Mutating a nanobody against a Muribaculaceae anti-sigma factor antagonist

A glutamine in the target's first β-strand met three consecutive residues of the starting nanobody, two through backbone hydrogen bonds and one through packing. The target was an anti-sigma factor antagonist from Muribaculaceae, possibly a single domain of it. Every structure here, and every gain, loss or tie in binding, was computed rather than measured.

Target sequence: MNVYLTQTGNHFDVAVSGNVDTQTAPEFINAVEPLRVLKNGSICIDCQRMEYISSTGLRAFVILLKTAKANNTTLIIKNLVPTVKELFDITGFSHIFSIE

Starting nanobody: QVQLVESGGGLVQAGGSLRLSCAASGSDSINDEMGWYRQAPGKQRELVATISNGGIINYADSVKGRFTISRDNAKNTVYLQMNSLKPEDTAVYYCRHTYFGTSYEVRYWGQGTQVTVSS

This is the structural model for those sequences.
């Protein structure tokens, strides 16, 4: 699992690759710390290379969304692969996240 | 939250010198690389010079021998000394700070400072 964060102004572009599962979720949470403190900004998470997400990984995304909302920061998820997109749909998270 | 503030740009005659600074706030200078990139009108952003926390330096061929990068880790600041400036060096100069974690990278860009070299 790798995370690449790029900040320009008050915007983060994020790329996530590999698996966000029980073993990697703590590393993911640590890696996205800069996003959690961003106020009045915007975040775009490109999941094109994220192959798998577990329930623990989904919880980490939910925490990030809640924190972004509290900080008046928008969050968009894009390029979910079909199997992960289906997981978001089945769990109802497609209604919580802005997905493109 | 990390912010980068560039300074030291301006207008200078060919053959002159400028010194750019970039101060990083809200970050520690551990496991990082700081550097300078530039973008001339109509061109892609290109590497100028980088320096790691451990002092590993890299220069673009076009600036070797004319530009010197250095850093002050106590001030979390990187400098670019630009000597023998040419009109071709005219560009917006951007500071970049890259932090390296075990399985992640965080890249921060400054807003840029204009350098204009007149003939």
């Amino acid at each position: 699992m790798n995370v690449y964060l790029t900040q320009t102004g008050n915007h983060f572009d994020v790329a996530v690759s590999g698996n966000v599962d029980t073993q990697t979720a703590p590393e993911f949470i640590n890696a996205v710390e800069p996003l959690r403190v961003l106020k009045n900004g915007s975040i775009c998470i490109d999941c094109q290379r994220m192959e798998y997400i577990s329930s623990t990984g989904l919880r980490a995304f939910v925490i990030l969304l809640k924190t972004a909302k509290a900080n008046n920061t928008t969050l968009i998820i894009k390029n979910l692969v079909p199997t992960v997109k289906e997981l978001f749909d089945i769990t109802g998270f497609s209604h919580i996240f802005s997905i493109e | 939250q990390v912010q980068l503030v560039e300074s030291g740009g301006g207008l200078v005659q060919a053959g002159g010198s400028l010194r750019l600074s970039c101060a990083a706030s809200g970050s520690d200078s551990i496991n990082d690389e700081m550097g300078w990139y530039r973008q001339a009108p109509g061109k892609q952003r290109e590497l100028v010079a980088t320096i790691s926390n451990g002092g590993i330096i890299n220069y673009a061929d076009s600036v070797k021998g004319r530009f010197t990068i250095s850093r002050d880790n106590a001030k979390n600041t990187v400098y670019l000394q630009m000597n023998s400036l040419k009109p071709e060096d005219t560009a917006v100069y951007y500071c970049r700070h890259t932090y390296f974690g075990t399985s992640y990278e965080v890249r921060y860009w400054g807003q840029g400072t204009q350098v204009t070299v007149s003939s």

Numbering ran sequentially along each chain, not by antibody convention. The binder's CDR3 lay along the target's strand, with S103, E105, R107 and framework W109 pairing backbone to backbone with target V3, L5 and Q7. Between them, binder Y104, V106 and Y108 packed against the target. Each trial mutated the incumbent, the best binder so far.

Trial 1 introduced T102→R in CDR3, and predicted binding tightened. Neither side chain held a steady target contact, so the contacts did not explain the gain. A long-range attraction to the target's acidic E27 was one possibility. R102 was carried forward.

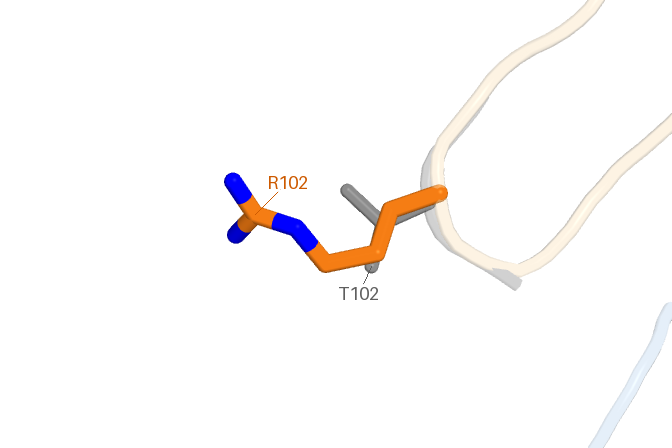
T102→R, with no target residue near enough to draw; close-ups show old side chains in gray, new ones in orange and target residues in blue. Dashes in these pictures mark polar contacts in a single prediction; a bond that most other predictions lack is treated as absent in the text.

Carrying G55→R/I56→S in CDR2, the trial 2 binder was predicted to bind far more weakly than the incumbent. Neither original residue had steadily touched the target, and the variant could not be placed with confidence. Losing a flexible glycine may have strained the loop, but the two mutations could not be separated.

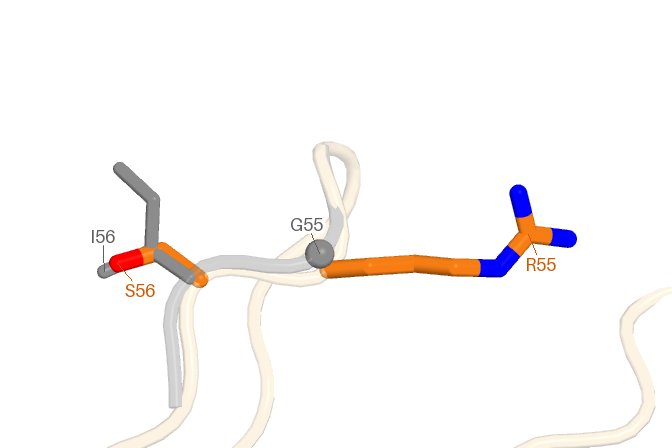
G55→R/I56→S laid onto the earlier pose, with no target residue near enough to draw.

In trial 3, N31→P in CDR1 was predicted to enhance affinity greatly. Position 31 made no lasting target contact before or after, but the binder's Q1 now packed against target L38. Proline restricts the backbone, so it may have settled CDR1 and the nearby N-terminus. P31 joined R102 in the incumbent.

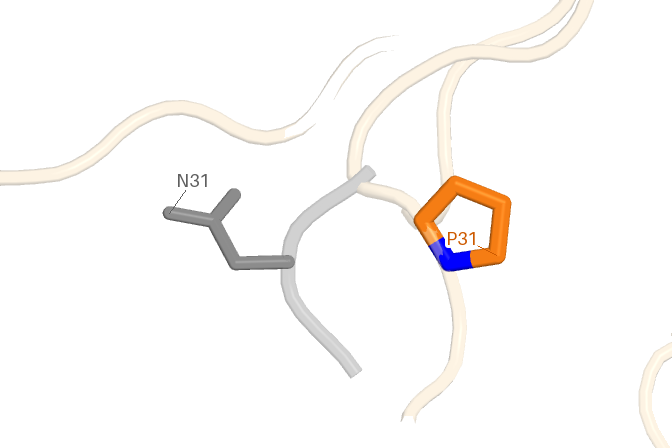
N31→P, with the old binder laid onto the new pose and no target residue near enough to draw.

As for Y104→H/Y108→L in CDR3, trial 4, the modelled binding was far looser. H104 still packed on target V3 and A31, as the tyrosine had. Y108 had by now been resting on both target Q7 and F12, whereas leucine only grazed Q7. That loss was the likelier cause, although the pair left it unproven.

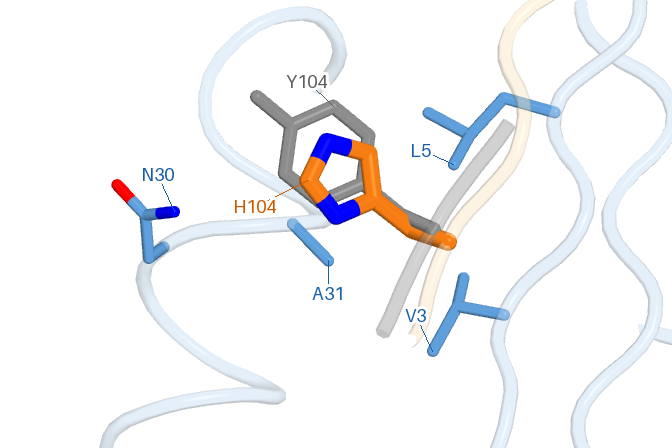
Y104→H beside target V3, L5, N30 and A31.

Trial 5 altered the binder by Y108→M alone, and its predicted grip loosened greatly. Like leucine, methionine lost target F12 and only brushed Q7. Hydrophobicity alone seemed insufficient here: a flat ring can lie against both a glutamine amide and a phenylalanine, which a flexible chain does less well.

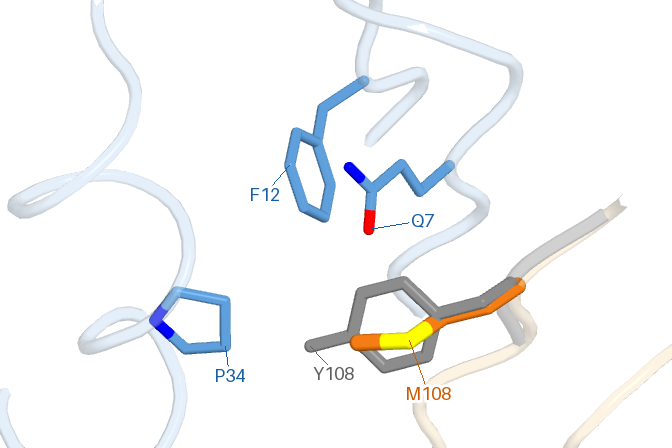
Y108→M beside target Q7, F12 and P34.

When trial 6 introduced G54→D in CDR2, computed binding held about steady. Neither residue engaged the target, and the loop apparently tolerated an acidic side chain here. The incumbent stayed.

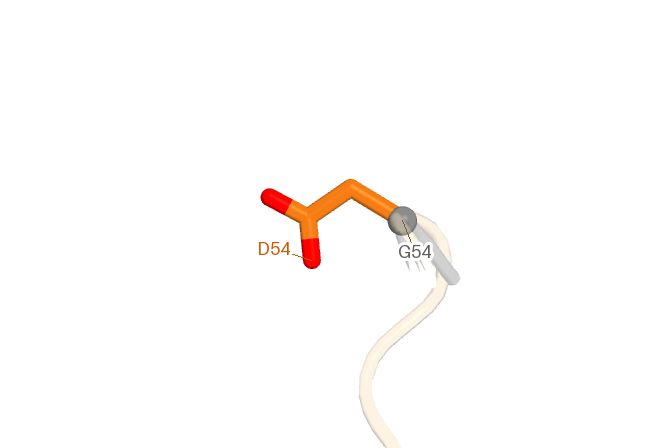
G54→D, with no target residue near enough to draw.

With N53→D/R102→S, in CDR2 and CDR3, the trial 7 binder formed a weaker predicted interaction than the incumbent. Position 53 had no stable target contact either way. In the incumbent, R102 lightly touched target N2 and E27, while serine kept only the touch on N2. Both mutations made the binder more negative, which might have been unwelcome near E27, but neither was isolated.

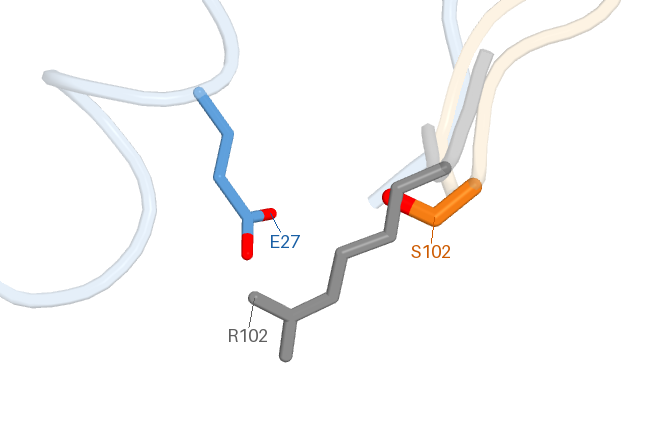
R102→S beside target E27.

The E105→W variant of trial 8, in CDR3, was predicted to lower affinity sharply. Tryptophan kept the backbone bonds to target V3 and L5 and the packing on Y4, so the contacts gave no explanation. A bulky, uncharged ring may simply have suited this face of the paired strands poorly.

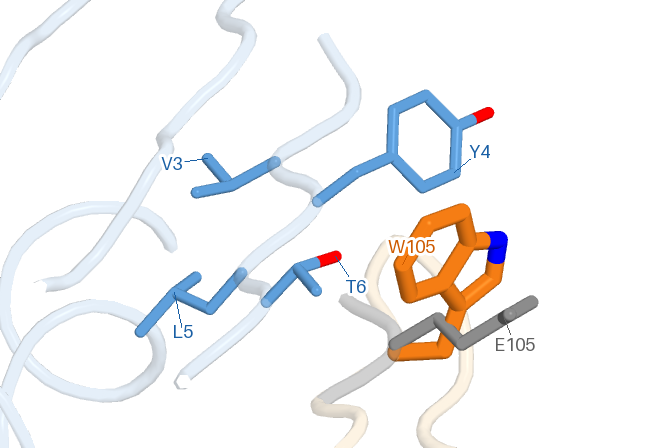
E105→W beside target V3, Y4, L5 and T6.

For Y104→V/R107→H in CDR3, trial 9, the prediction was binding much like the incumbent's. Valine still packed on target V3 and A31. Histidine preserved arginine's backbone bonds to target L5 and Q7 and its packing on T6, and binder S103 gained a hydrogen bond to the target's M1 backbone. Both mutations may have been harmless, or one may have offset the other. Neither was kept.

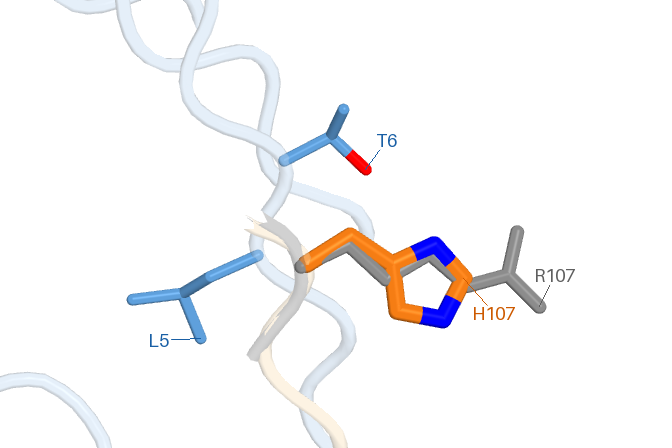
R107→H beside target L5 and T6.

Trial 10 changed CDR3 by S103→T, leaving the modelled grip about as it was. Threonine kept the backbone pairing with target V3 but lost serine's hydrogen bond to E27, which suggested that this bond contributed little. Serine stayed.

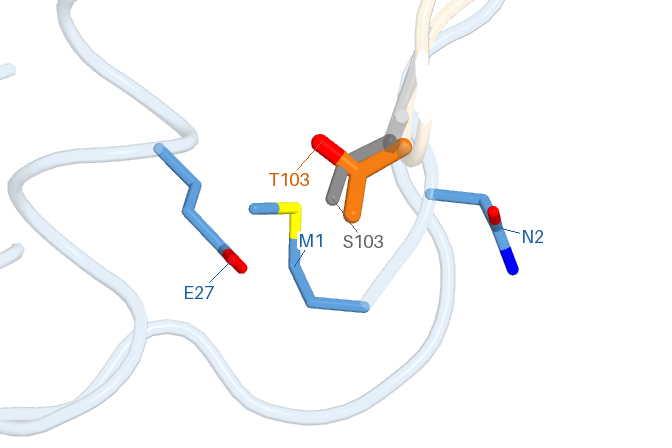
S103→T beside target M1, N2 and E27.

Introducing Y108→R in trial 11 gave looser predicted binding. Arginine packed on target Q7 and hydrogen-bonded to it, but lost F12. The penalty was smaller than with methionine, perhaps because the flat guanidinium group preserved part of the ring's role against Q7.

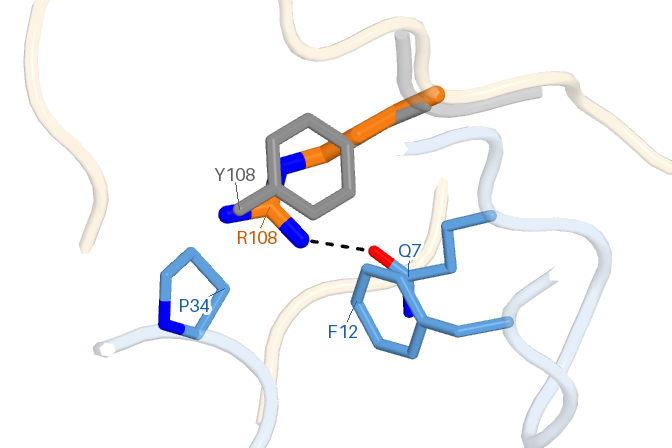
Y108→R beside target Q7, F12 and P34.

Carrying Y104→M, the trial 12 binder was expected to bind more weakly than the incumbent. Methionine packed on the same target residues, V3 and A31, so the contacts did not account for the drop. Since valine had been tolerated alongside H107, a strict need for a ring was doubtful; methionine's flexibility may have been the cost.

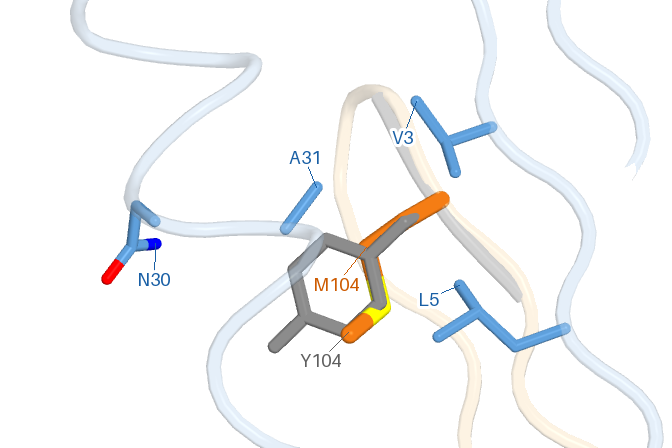
Y104→M beside target V3, L5, N30 and A31.

In trial 13, V106→L in CDR3 was predicted roughly to preserve affinity. Valine had packed on target L5, and leucine reached F12 and P34 as well. The extra hydrophobic contact brought no clear benefit, possibly because leucine favors a strand less than valine does. V106 remained.

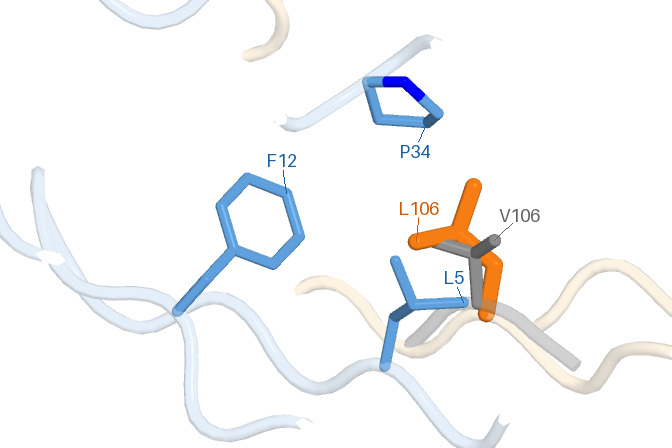
V106→L beside target L5, F12 and P34.

As for I56→R/R107→Y, in CDR2 and CDR3, trial 14 returned tighter predicted binding. Position 56 made no steady target contact as either residue, and Y107 repeated the backbone bonds to target L5 and Q7 and the packing on T6. Tyrosine suits β-strands, and arginine replaced a probably exposed hydrophobic residue, but the contacts could not say which mattered. Both entered the incumbent.

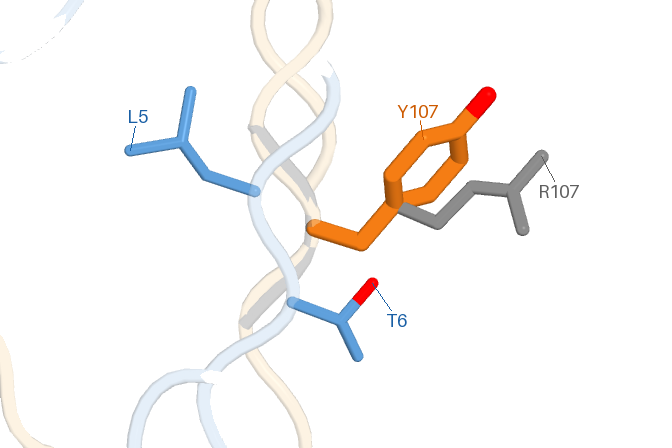
R107→Y beside target L5 and T6.

Trial 15 altered CDR3 by S103→T/V106→G, and the predicted grip loosened drastically. No reliable pose emerged to compare with S103's contacts at target V3 and E27 or V106's at L5. Because S103→T alone had been neutral on an earlier incumbent, suspicion fell on glycine, which offers no side chain to pack and favors strands poorly.

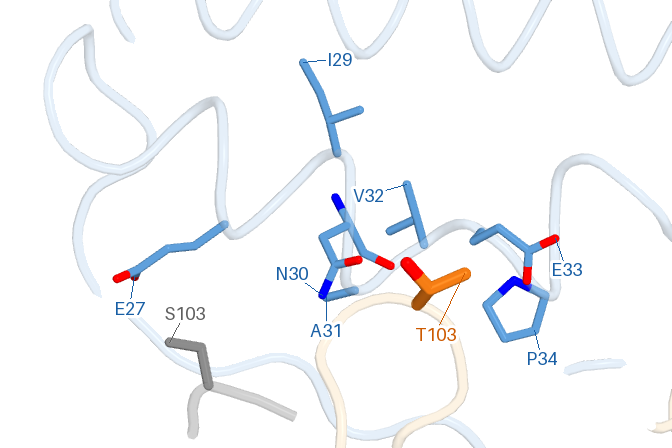
S103→T laid onto the earlier pose, beside target E27, I29, N30, A31, V32, E33 and P34.

When trial 16 introduced S103→G, computed binding stayed about level. Glycine gave up both the hydrogen bond and the packing with target E27, yet still paired with the V3 backbone. As with threonine, the main chain appeared to do the work. The incumbent was unchanged.

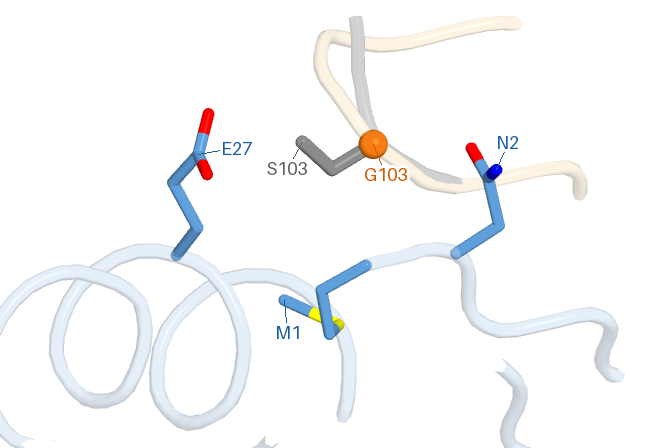
S103→G beside target M1, N2 and E27.

With Y108→S, the trial 17 binder made a far weaker predicted interaction than the incumbent. Serine hydrogen-bonded to target Q7 but packed on neither Q7 nor F12. A polar bond evidently could not replace the surface that the ring had covered.

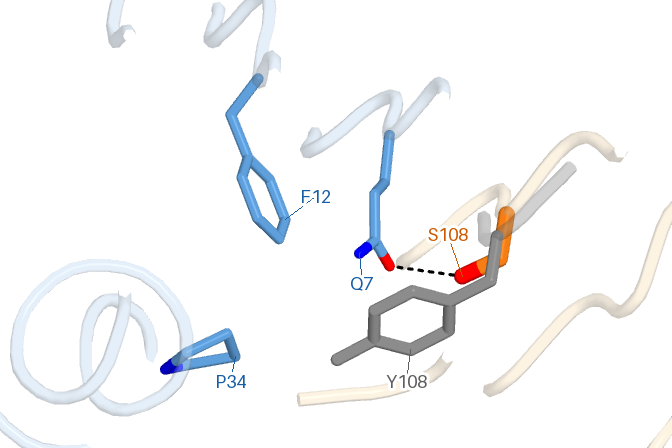
Y108→S beside target Q7, F12 and P34.

The best design overall came from trial 14 and carried N31→P/I56→R/T102→R/R107→Y. Its predicted binding was far better than the starting nanobody's, and its interface was modelled with confidence. The strand pairing survived intact, and the binder's N-terminus had joined in: Q1 packed on target L38 and hydrogen-bonded to N10 and the K39 backbone, while the V2 backbone bonded to target Q7.

Final nanobody: QVQLVESGGGLVQAGGSLRLSCAASGSDSIPDEMGWYRQAPGKQRELVATISNGGRINYADSVKGRFTISRDNAKNTVYLQMNSLKPEDTAVYYCRHTYFGRSYEVYYWGQGTQVTVSS

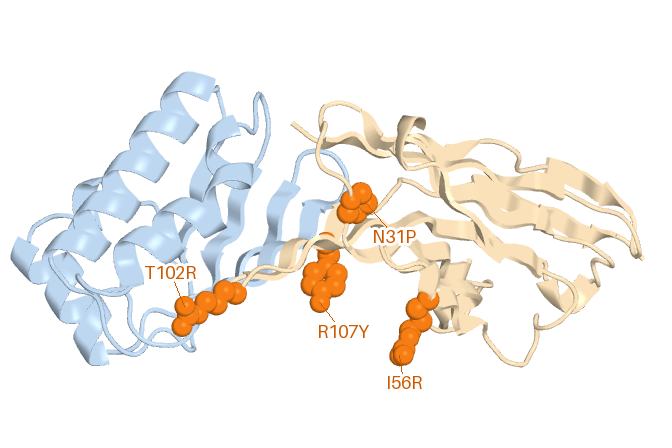
The final complex, with the target pale blue, the binder pale orange and side chains that differ from the start as orange spheres.

Against this target, the predictions favored a CDR3 that paired as a strand with target V3, L5 and Q7 through the backbones of binder positions 103, 105, 107 and 109. The clearest side-chain preference was tyrosine at 108, spanning target Q7 and F12; every replacement tried lost F12 and scored lower. Position 106 suited an aliphatic residue, valine or leucine, against target L5. Tyrosine was the safest choice at 104, over target V3 and A31, as was glutamate at 105, beside target Y4. Position 103 accepted serine, threonine or glycine, and 107 accommodated arginine, histidine or tyrosine, the last two tested only in pairs.

Outside the paired strand, the predictions favored proline at binder position 31 and arginine at 102, with R56 supported only together with Y107. They argued against tryptophan at 105, methionine at 104, losing the ring at 108 and, less certainly, glycine at 106 or the pairs G55→R/I56→S and N53→D/R102→S.